A threonine at the end of a loop, just before a helix begins, offers both its backbone and its hydroxyl group to a binder at this site on a MerR family DNA-binding transcriptional regulator from Chloroflexota. The binder is a miniprotein of 80 residues. All structures and outcomes here are computed, and none is confirmed by experiment.

The target sequence is: MMTTREQTACITITVAARRTGLSPSTVRRYIRLGLVSEVLTEADLAELRRIRRLTDLGVNLAGVEIILHMRRQIESLREEVARLERLVASSTLLEVPETWLRPLLSDRGDIE

The starting binder is: SRLERLGITLDTAKELLRQFAADGLIEADESDIRKAESVKIVRDPSGREHVALIAKDEDGEPWVQAAAPLDKVIEKHRAQ

Backbone model:
């Protein structure tokens, strides 16, 4: 069940704190540190939840910042791979037509 | 400012954002809207502009109390 077309709706700090189980002062601190956006959205709540999970595991905030940065880099690379895969699929054939392969794949035993 | 040229005062922005909250277009607590002391345009990380209600916390630091996309606010304001 996800009504999901408007996942960019703005969420206030009070609501975000309630939905993530963090205090409002903790949410403000994370905004001040640049870990989440000042204009909070569902993506920021997901980030707040990731921060909470990492701190529950004993990762300090310096470590959290590094992990979130690396996660964003991985996401950026995944988007680039997806873009390139679409380009390859739309520009050129990935398969060699059977007619090009037949001399190479055909019964080499015929040559014996 | 752009808000002044658009005729969007603090009181007008509060009312419009209350309407957006009632309609489910933003998720806001009324206390956050009520406490706002000023209004400005802010930009989110994707570059989209928002009308943001601002208030200071107990230490005097300004915070976004509520926000809504600028284009939606202009649209709603002009429809009224």
């Amino acid at each position: 069940m996800m009504t999901t077309r408007e996942q960019t709706a703005c969420i206030t700090i009070t609501v975000a704190a309630r939905r993530t189980g963090l205090s409002p002062s903790t949410v403000r601190r994370y905004i001040r540190l640049g870990l989440v956006s000042e204009v909070l959205t569902e993506a920021d709540l997901a980030e707040l939840r990731r921060i909470r999970r990492l701190t529950d595991l004993g990762v300090n905030l310096a470590g959290v910042e590094i992990i979130l940065h690396m996660r964003r880099q991985i996401e950026s690379l995944r988007e680039e791979v997806a873009r390139l895969e679409r380009l390859v699929a739309s520009s050129t054939l990935l398969e060699v037509p059977e007619t090009w392969l037949r001399p190479l794949l055909s019964d080499r035993g015929d040559i014996e | 400012s752009r808000l002044e040229r658009l005729g969007i005062t603090l009181d007008t922005a509060k009312e419009l954002l209350r309407q957006f909250a009632a309609d489910g277009l933003i998720e806001a607590d009324e206390s956050d809207i009520r406490k706002a002391e000023s209004v400005k345009i802010v930009r989110d990380p994707s570059g989209r502009e928002h009308v943001a209600l601002i208030a200071k916390d107990e230490d005097g630091e300004p915070w976004v109390q509520a926000a809504a996309p600028l284009d939606k606010v202009i649209e709603k304001h002009r429809a009224q």

That threonine is the target's T12. At the start, binder E27 forms backbone hydrogen bonds with target C10 and T12, binder D32 hydrogen-bonds to T12 and T14, and binder D29 forms a salt bridge with R18. On the binder's third strand, W63 lies against target I13, R28, I31 and R32, while V64 and A67 meet the target loop at E38 and V39. Every substitution is in the binder, and each mutant is built on the best design so far and compared with it.

Should E27L with W63Q be avoided? No, the pair boosts predicted binding, and both are carried forward. In the binder's loop, L27 keeps the backbone bonds and the packing against target I11. It gives up contact with V15 and a salt bridge to R19, but also removes a negative charge near target E42. The smaller Q63 retains only target R28, while binder D57 and E58 gain salt bridges to target R32 and R28, respectively. Better charge matching may explain the gain, though neither substitution can be credited alone.

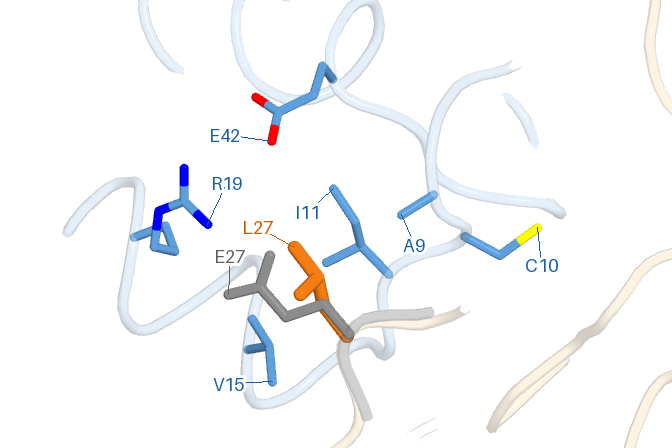
E27L is shown with the old side chain in gray, the new one in orange, and target residues including C10, I11, R19 and E42 in blue. Throughout, dashed lines are the polar contacts of just the one model drawn; the text counts only contacts that most of the models share.

Does L27T with E58T compromise binding? Yes, predicted binding is severely compromised, and the mutant has no reliable placement on the target. A short, branched threonine may cover target I11 less well than leucine, and T58 lacks the charge that pairs with target R28.

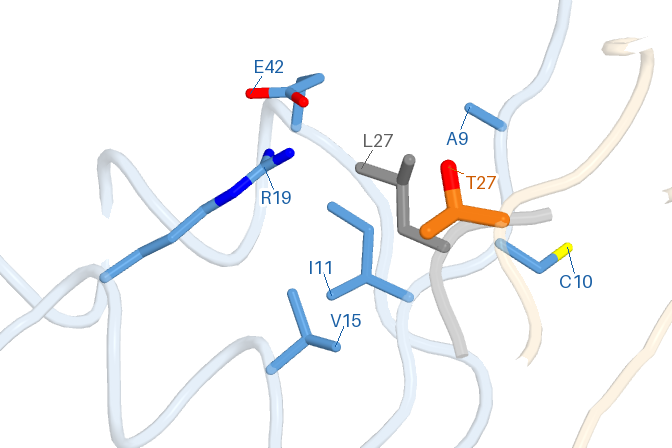
L27T is shown with target C10, I11 and V15.

What do D32T and Q63H do to affinity for the target? They lower predicted affinity sharply, leaving no trustworthy bound structure. D32, in the binder's third helix, hydrogen-bonds to target T12 and T14, including the T14 backbone. Threonine probably cannot reproduce that arrangement, although histidine near target R28 may also contribute.

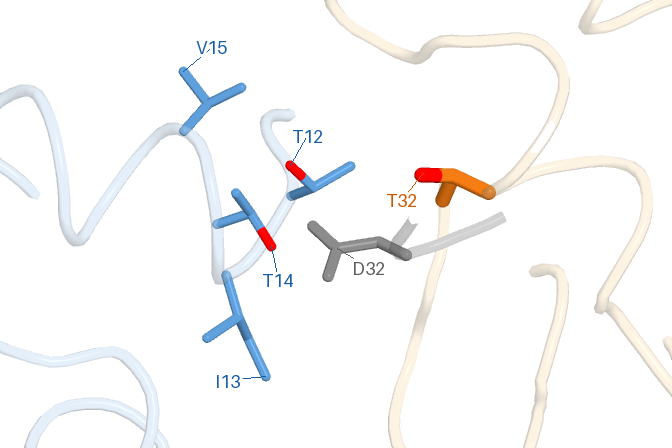
D32T appears beside target T12, I13 and T14.

Should I26V with V64P be avoided? Yes, predicted binding drops steeply, and where the binder sits becomes uncertain. Valine shortens the loop side chain that rests on target C10. Proline replaces the residue against target E38 and, having no backbone NH, may disturb the binder's third strand.

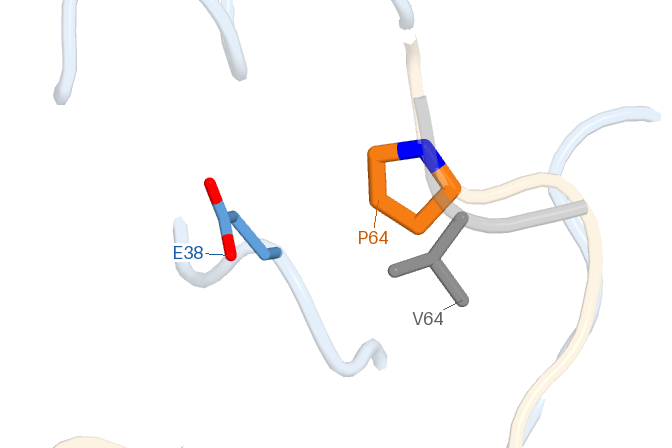
V64P is shown with target E38.

Does I26L with D32S compromise binding? Yes, modelled binding is far weaker, and no dependable complex emerges. Leucine changes the shape presented to target C10, while serine is shorter than aspartate and uncharged. Lost hydrogen bonds around target T12 and T14 are a plausible cause, but the two effects cannot be separated.

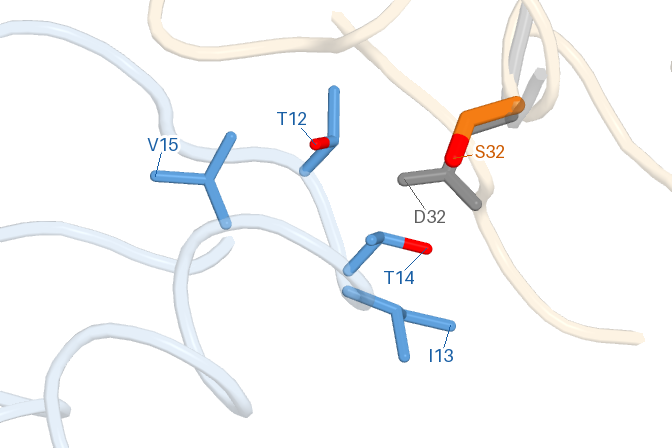
D32S is laid onto the earlier design's pose beside target T12, I13 and T14.

What do L27M and D57E do to affinity? They leave predicted affinity about the same, and neither is kept. M27 makes the same backbone bonds as leucine and also packs against target I11, suggesting that either hydrophobic side chain serves. On the binder's second strand, the longer E57 moves its salt bridge from target R32 to R28, which also has the positive charge of binder K35 nearby.

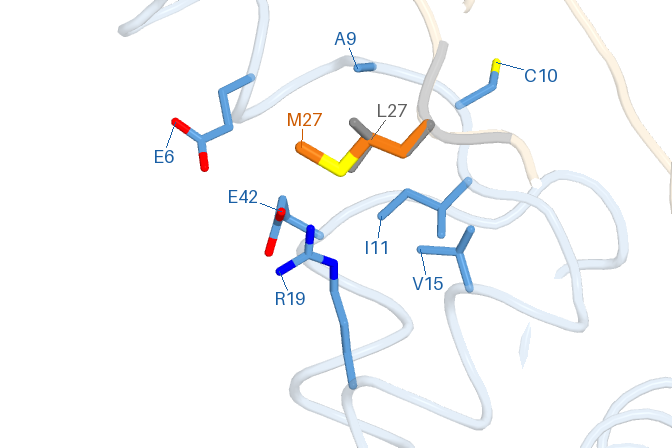
L27M appears with target C10, I11, R19 and E42.

Should D32N with Q63E be avoided? Yes, expected binding falls a long way, with no convincing bound arrangement. Asparagine trades one of aspartate's acceptor oxygens for a donor group, which may fit poorly at target T12 and T14. Glutamate could in principle pair with target R28, but no benefit is evident in this combination.

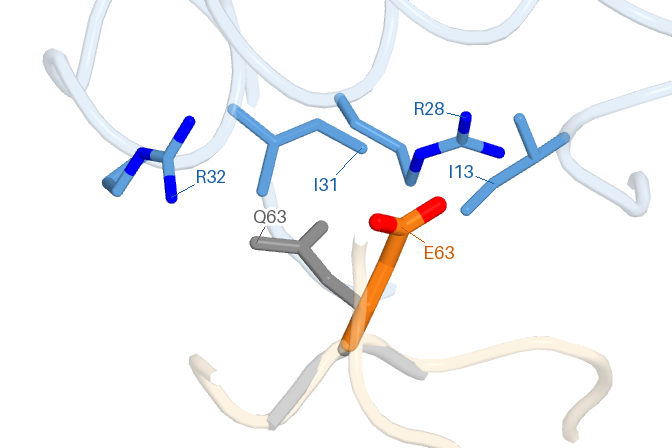
Q63E is laid onto the earlier design's pose near target I13, R28, I31 and R32.

Does L27N with V64H compromise binding? Yes, predicted binding suffers badly, and the binder cannot be placed with confidence. The side chains lying against target I11 and E38 both become more polar, so poorer packing is a reasonable guess.

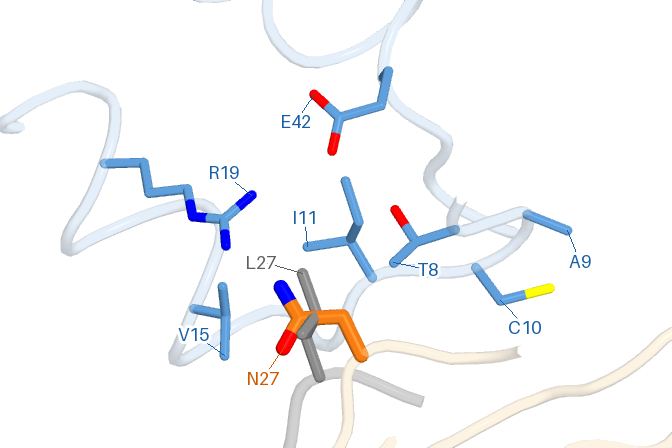
L27N is shown with target A9, C10 and I11.

What do D23E and L25V do to affinity? They raise predicted affinity greatly, and both are carried forward. Position 23, in the binder's second helix, has no consistent contact with the target before or after. Loop position 25 only grazes target A9 and C10 as either leucine or valine. The contacts do not explain this gain.

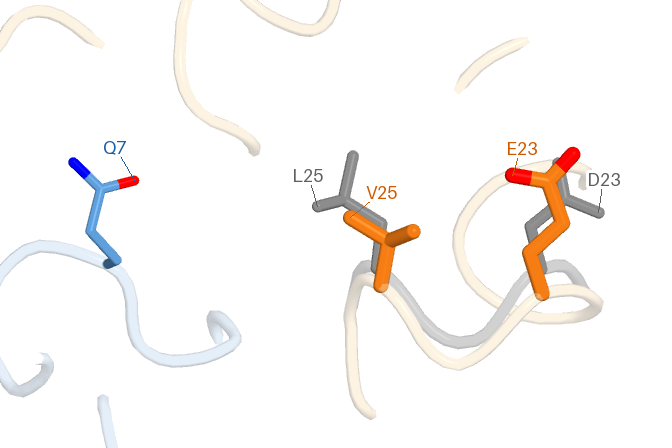
L25V and D23E are shown with target Q7.

Should A28N with Q63M be avoided? Yes, predicted binding drops sharply. In the binder's loop, N28 packs against target T12, which alanine only brushes. Q63 touches target I13 and R28 in the best design so far, and methionine extends that reach to I31 and R32. The added contacts leave the loss unexplained, a reminder that touching more of the target need not help.

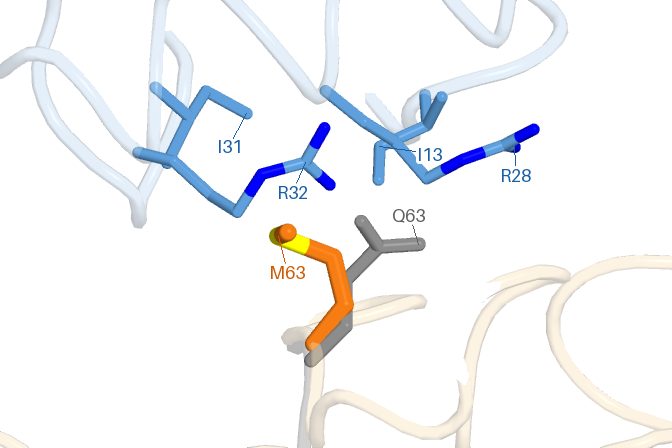
Q63M appears among target I13, R28, I31 and R32.

Does Q65Y with A66G compromise binding? It doesn't; it strengthens predicted binding, and both substitutions are kept. Where Q65 on the third strand only skims target T12 and I13, Y65 forms a backbone hydrogen bond with I13 and packs against I13 and R28. An aromatic ring suits both a hydrophobic side chain and the flat end of an arginine. G66, like alanine, hardly meets target T12. Binder A28 now rests on T12, and binder D32 gains packing against I13 and a hydrogen bond to its backbone. Tyrosine makes the visible new contacts, but glycine may help the strand settle.

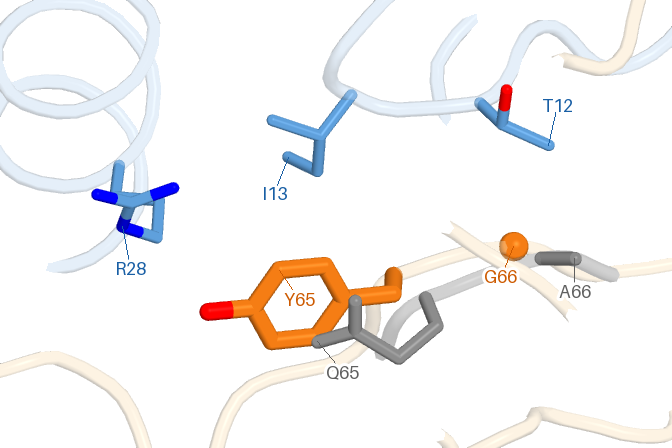
Q65Y and A66G are shown with target T12, I13 and R28.

What do I26M and V64Q do to affinity? They lower computed affinity greatly. M26 still lies against target C10, and Q64 still meets target E38, even adding a hydrogen bond to its backbone. These contacts do not account for the loss, though the original branched side chains may better support the binder's own loop and strand.

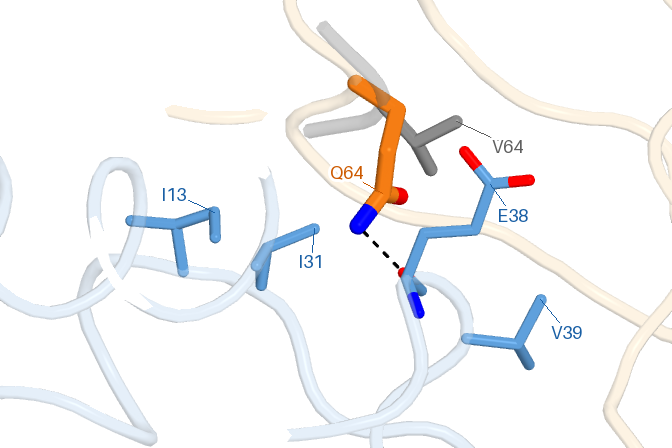
V64Q appears with target I13, I31, E38 and V39.

Should D32S with Y65L be avoided? Yes, predicted binding drops. S32 still touches target T12 and hydrogen-bonds to T14, but loses aspartate's bonds to T12 and to the backbone of I13 and T14. L65 keeps the backbone bond with target I13 without tyrosine's packing on I13 and R28. Binder D29 also loses its salt bridge to target R18. Smaller adjustments, such as binder Q63 reaching I13, apparently do not make up the difference.

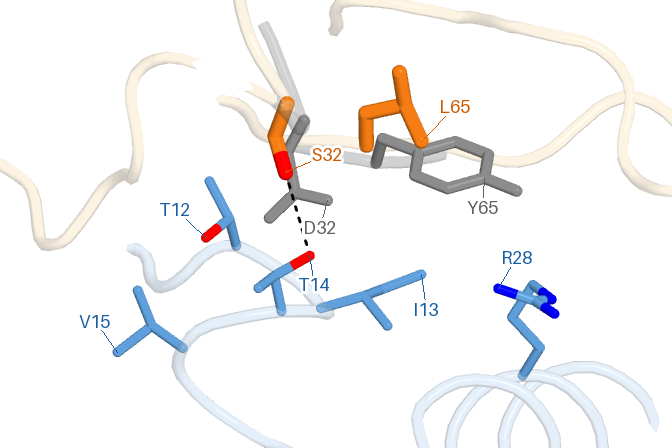
D32S and Y65L are shown with target T12, I13, T14 and R28.

Does D32N with D57L compromise binding? Yes, predicted binding is heavily compromised, with no credible placement of the binder. The mutant removes both the carboxylate that bonds to target T12, I13 and T14 and the one that pairs with target R32. The earlier mutants at binder position 32 cast suspicion on D32N, without isolating it.

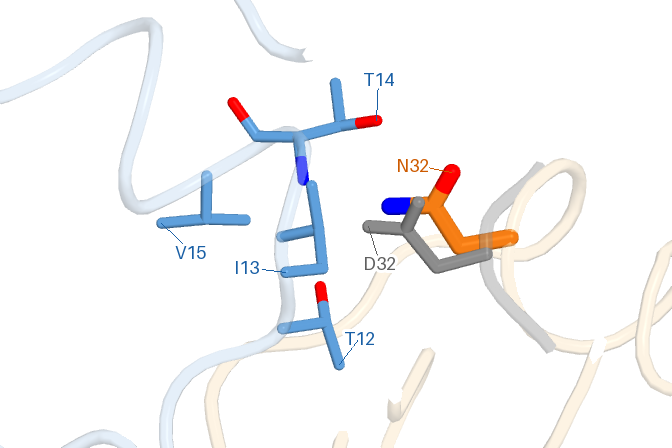
D32N is laid onto the earlier design's pose beside target T12, I13 and T14.

What do Q63F and A67Q do to affinity? They leave expected affinity essentially unchanged, and neither is kept. F63 touches target R32 as well as R28. Further along the strand, Q67 keeps target V39, reaches C10 and hydrogen-bonds to the L40 backbone. Binder L27 and D57 also gain contacts, while binder D32 loses its packing against I13. This pair of larger side chains seems to fit without bringing a net benefit.

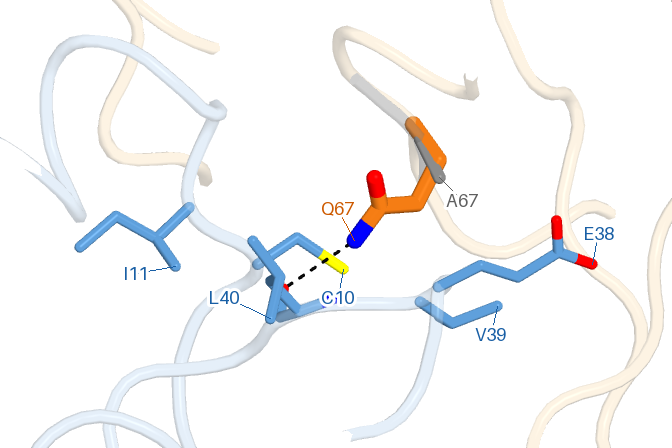
A67Q appears with target C10, V39 and L40.

Should A28E with D44P be avoided? Yes, modelled binding drops steeply, and the bound structure is unreliable. Glutamate may crowd the spot where alanine rests against target T12. Proline replaces a residue touching target V39 and may distort the binder's first strand.

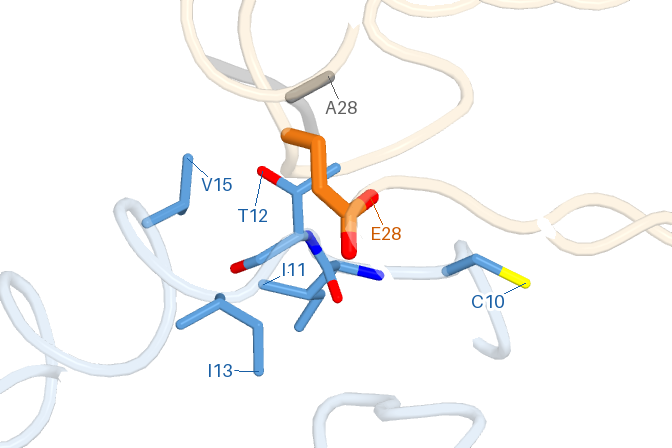
A28E is laid onto the earlier design's pose near target I11, T12 and V15.

Does D57L with E58D compromise binding? No, predicted binding stays about the same, and the mutant is not carried forward. L57 only grazes target R28 and R32, and the shorter D58 has no lasting contact. Both salt bridges disappear at little cost, perhaps because exposed charges are nearly as well satisfied by water. This also points to D32N as the likelier problem in its pairing with D57L.

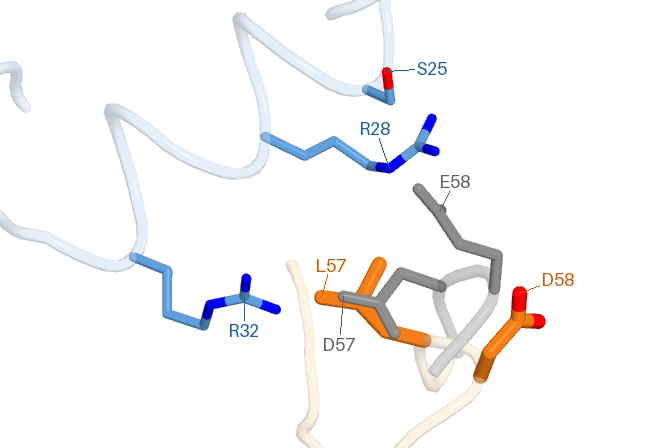
D57L and E58D are shown with target S25, R28 and R32.

What do D32Q and V42H do to affinity? They lower predicted affinity sharply, leaving no well-defined complex. Glutamine is longer than aspartate and neutral, so it probably misses the close hydrogen bonds at target T12 to T14. V42, on the binder's first strand, hardly reaches target E38 and V39, but histidine there could disturb the binder's fold.

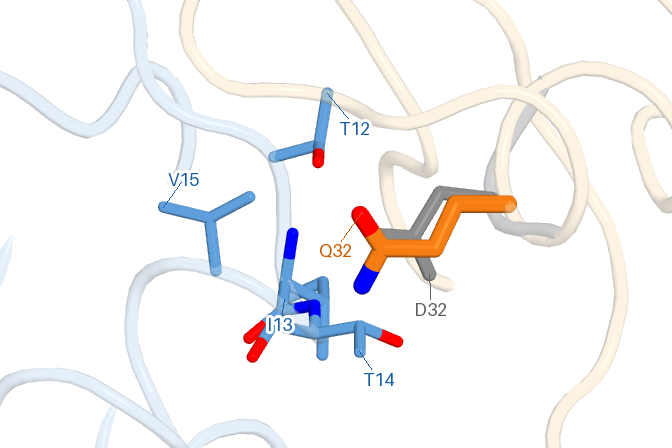
D32Q is laid onto the earlier design's pose beside target T12, I13 and T14.

The best design overall carries D23E, L25V, E27L, W63Q, Q65Y and A66G. It is predicted to bind far better than the starting design, with a confidently modelled interface.

Its sequence is: SRLERLGITLDTAKELLRQFAAEGVILADESDIRKAESVKIVRDPSGREHVALIAKDEDGEPQVYGAAPLDKVIEKHRAQ

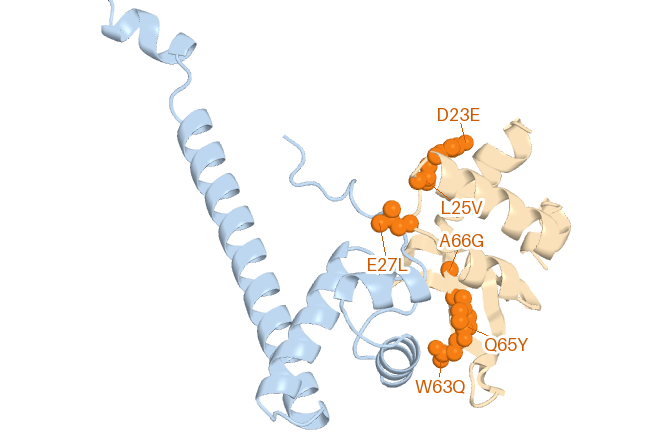
The whole final complex is shown with the target in pale blue, the binder in pale orange, and the side chains that differ from the start as orange spheres.

What does this target want from a binder? The predictions favor close hydrogen bonding along target C10 to T14. Aspartate at binder position 32 appears central, probably because a short, negative side chain suits the hydroxyls and backbone NH groups at the start of the target's helix. Binder positions 27 and 65 add backbone pairing, with leucine or methionine favored at 27 against I11, and tyrosine at 65, alongside G66, against I13 and R28. Binder D29 pairs with target R18, and binder D44, P45, H50, V64 and A67 cover the target loop from S37 to V39. The predictions also strongly favor binder E23 and V25 together, despite their scant contact.

The predictions favor keeping branched hydrophobic residues at binder positions 26 and 64 and a small one at 28, while the salt bridges from 57 and 58 look dispensable. They disfavor replacing D32, putting a short polar residue at 27, or placing proline in the strands, although each of these warnings comes from mutants that also carry a second substitution.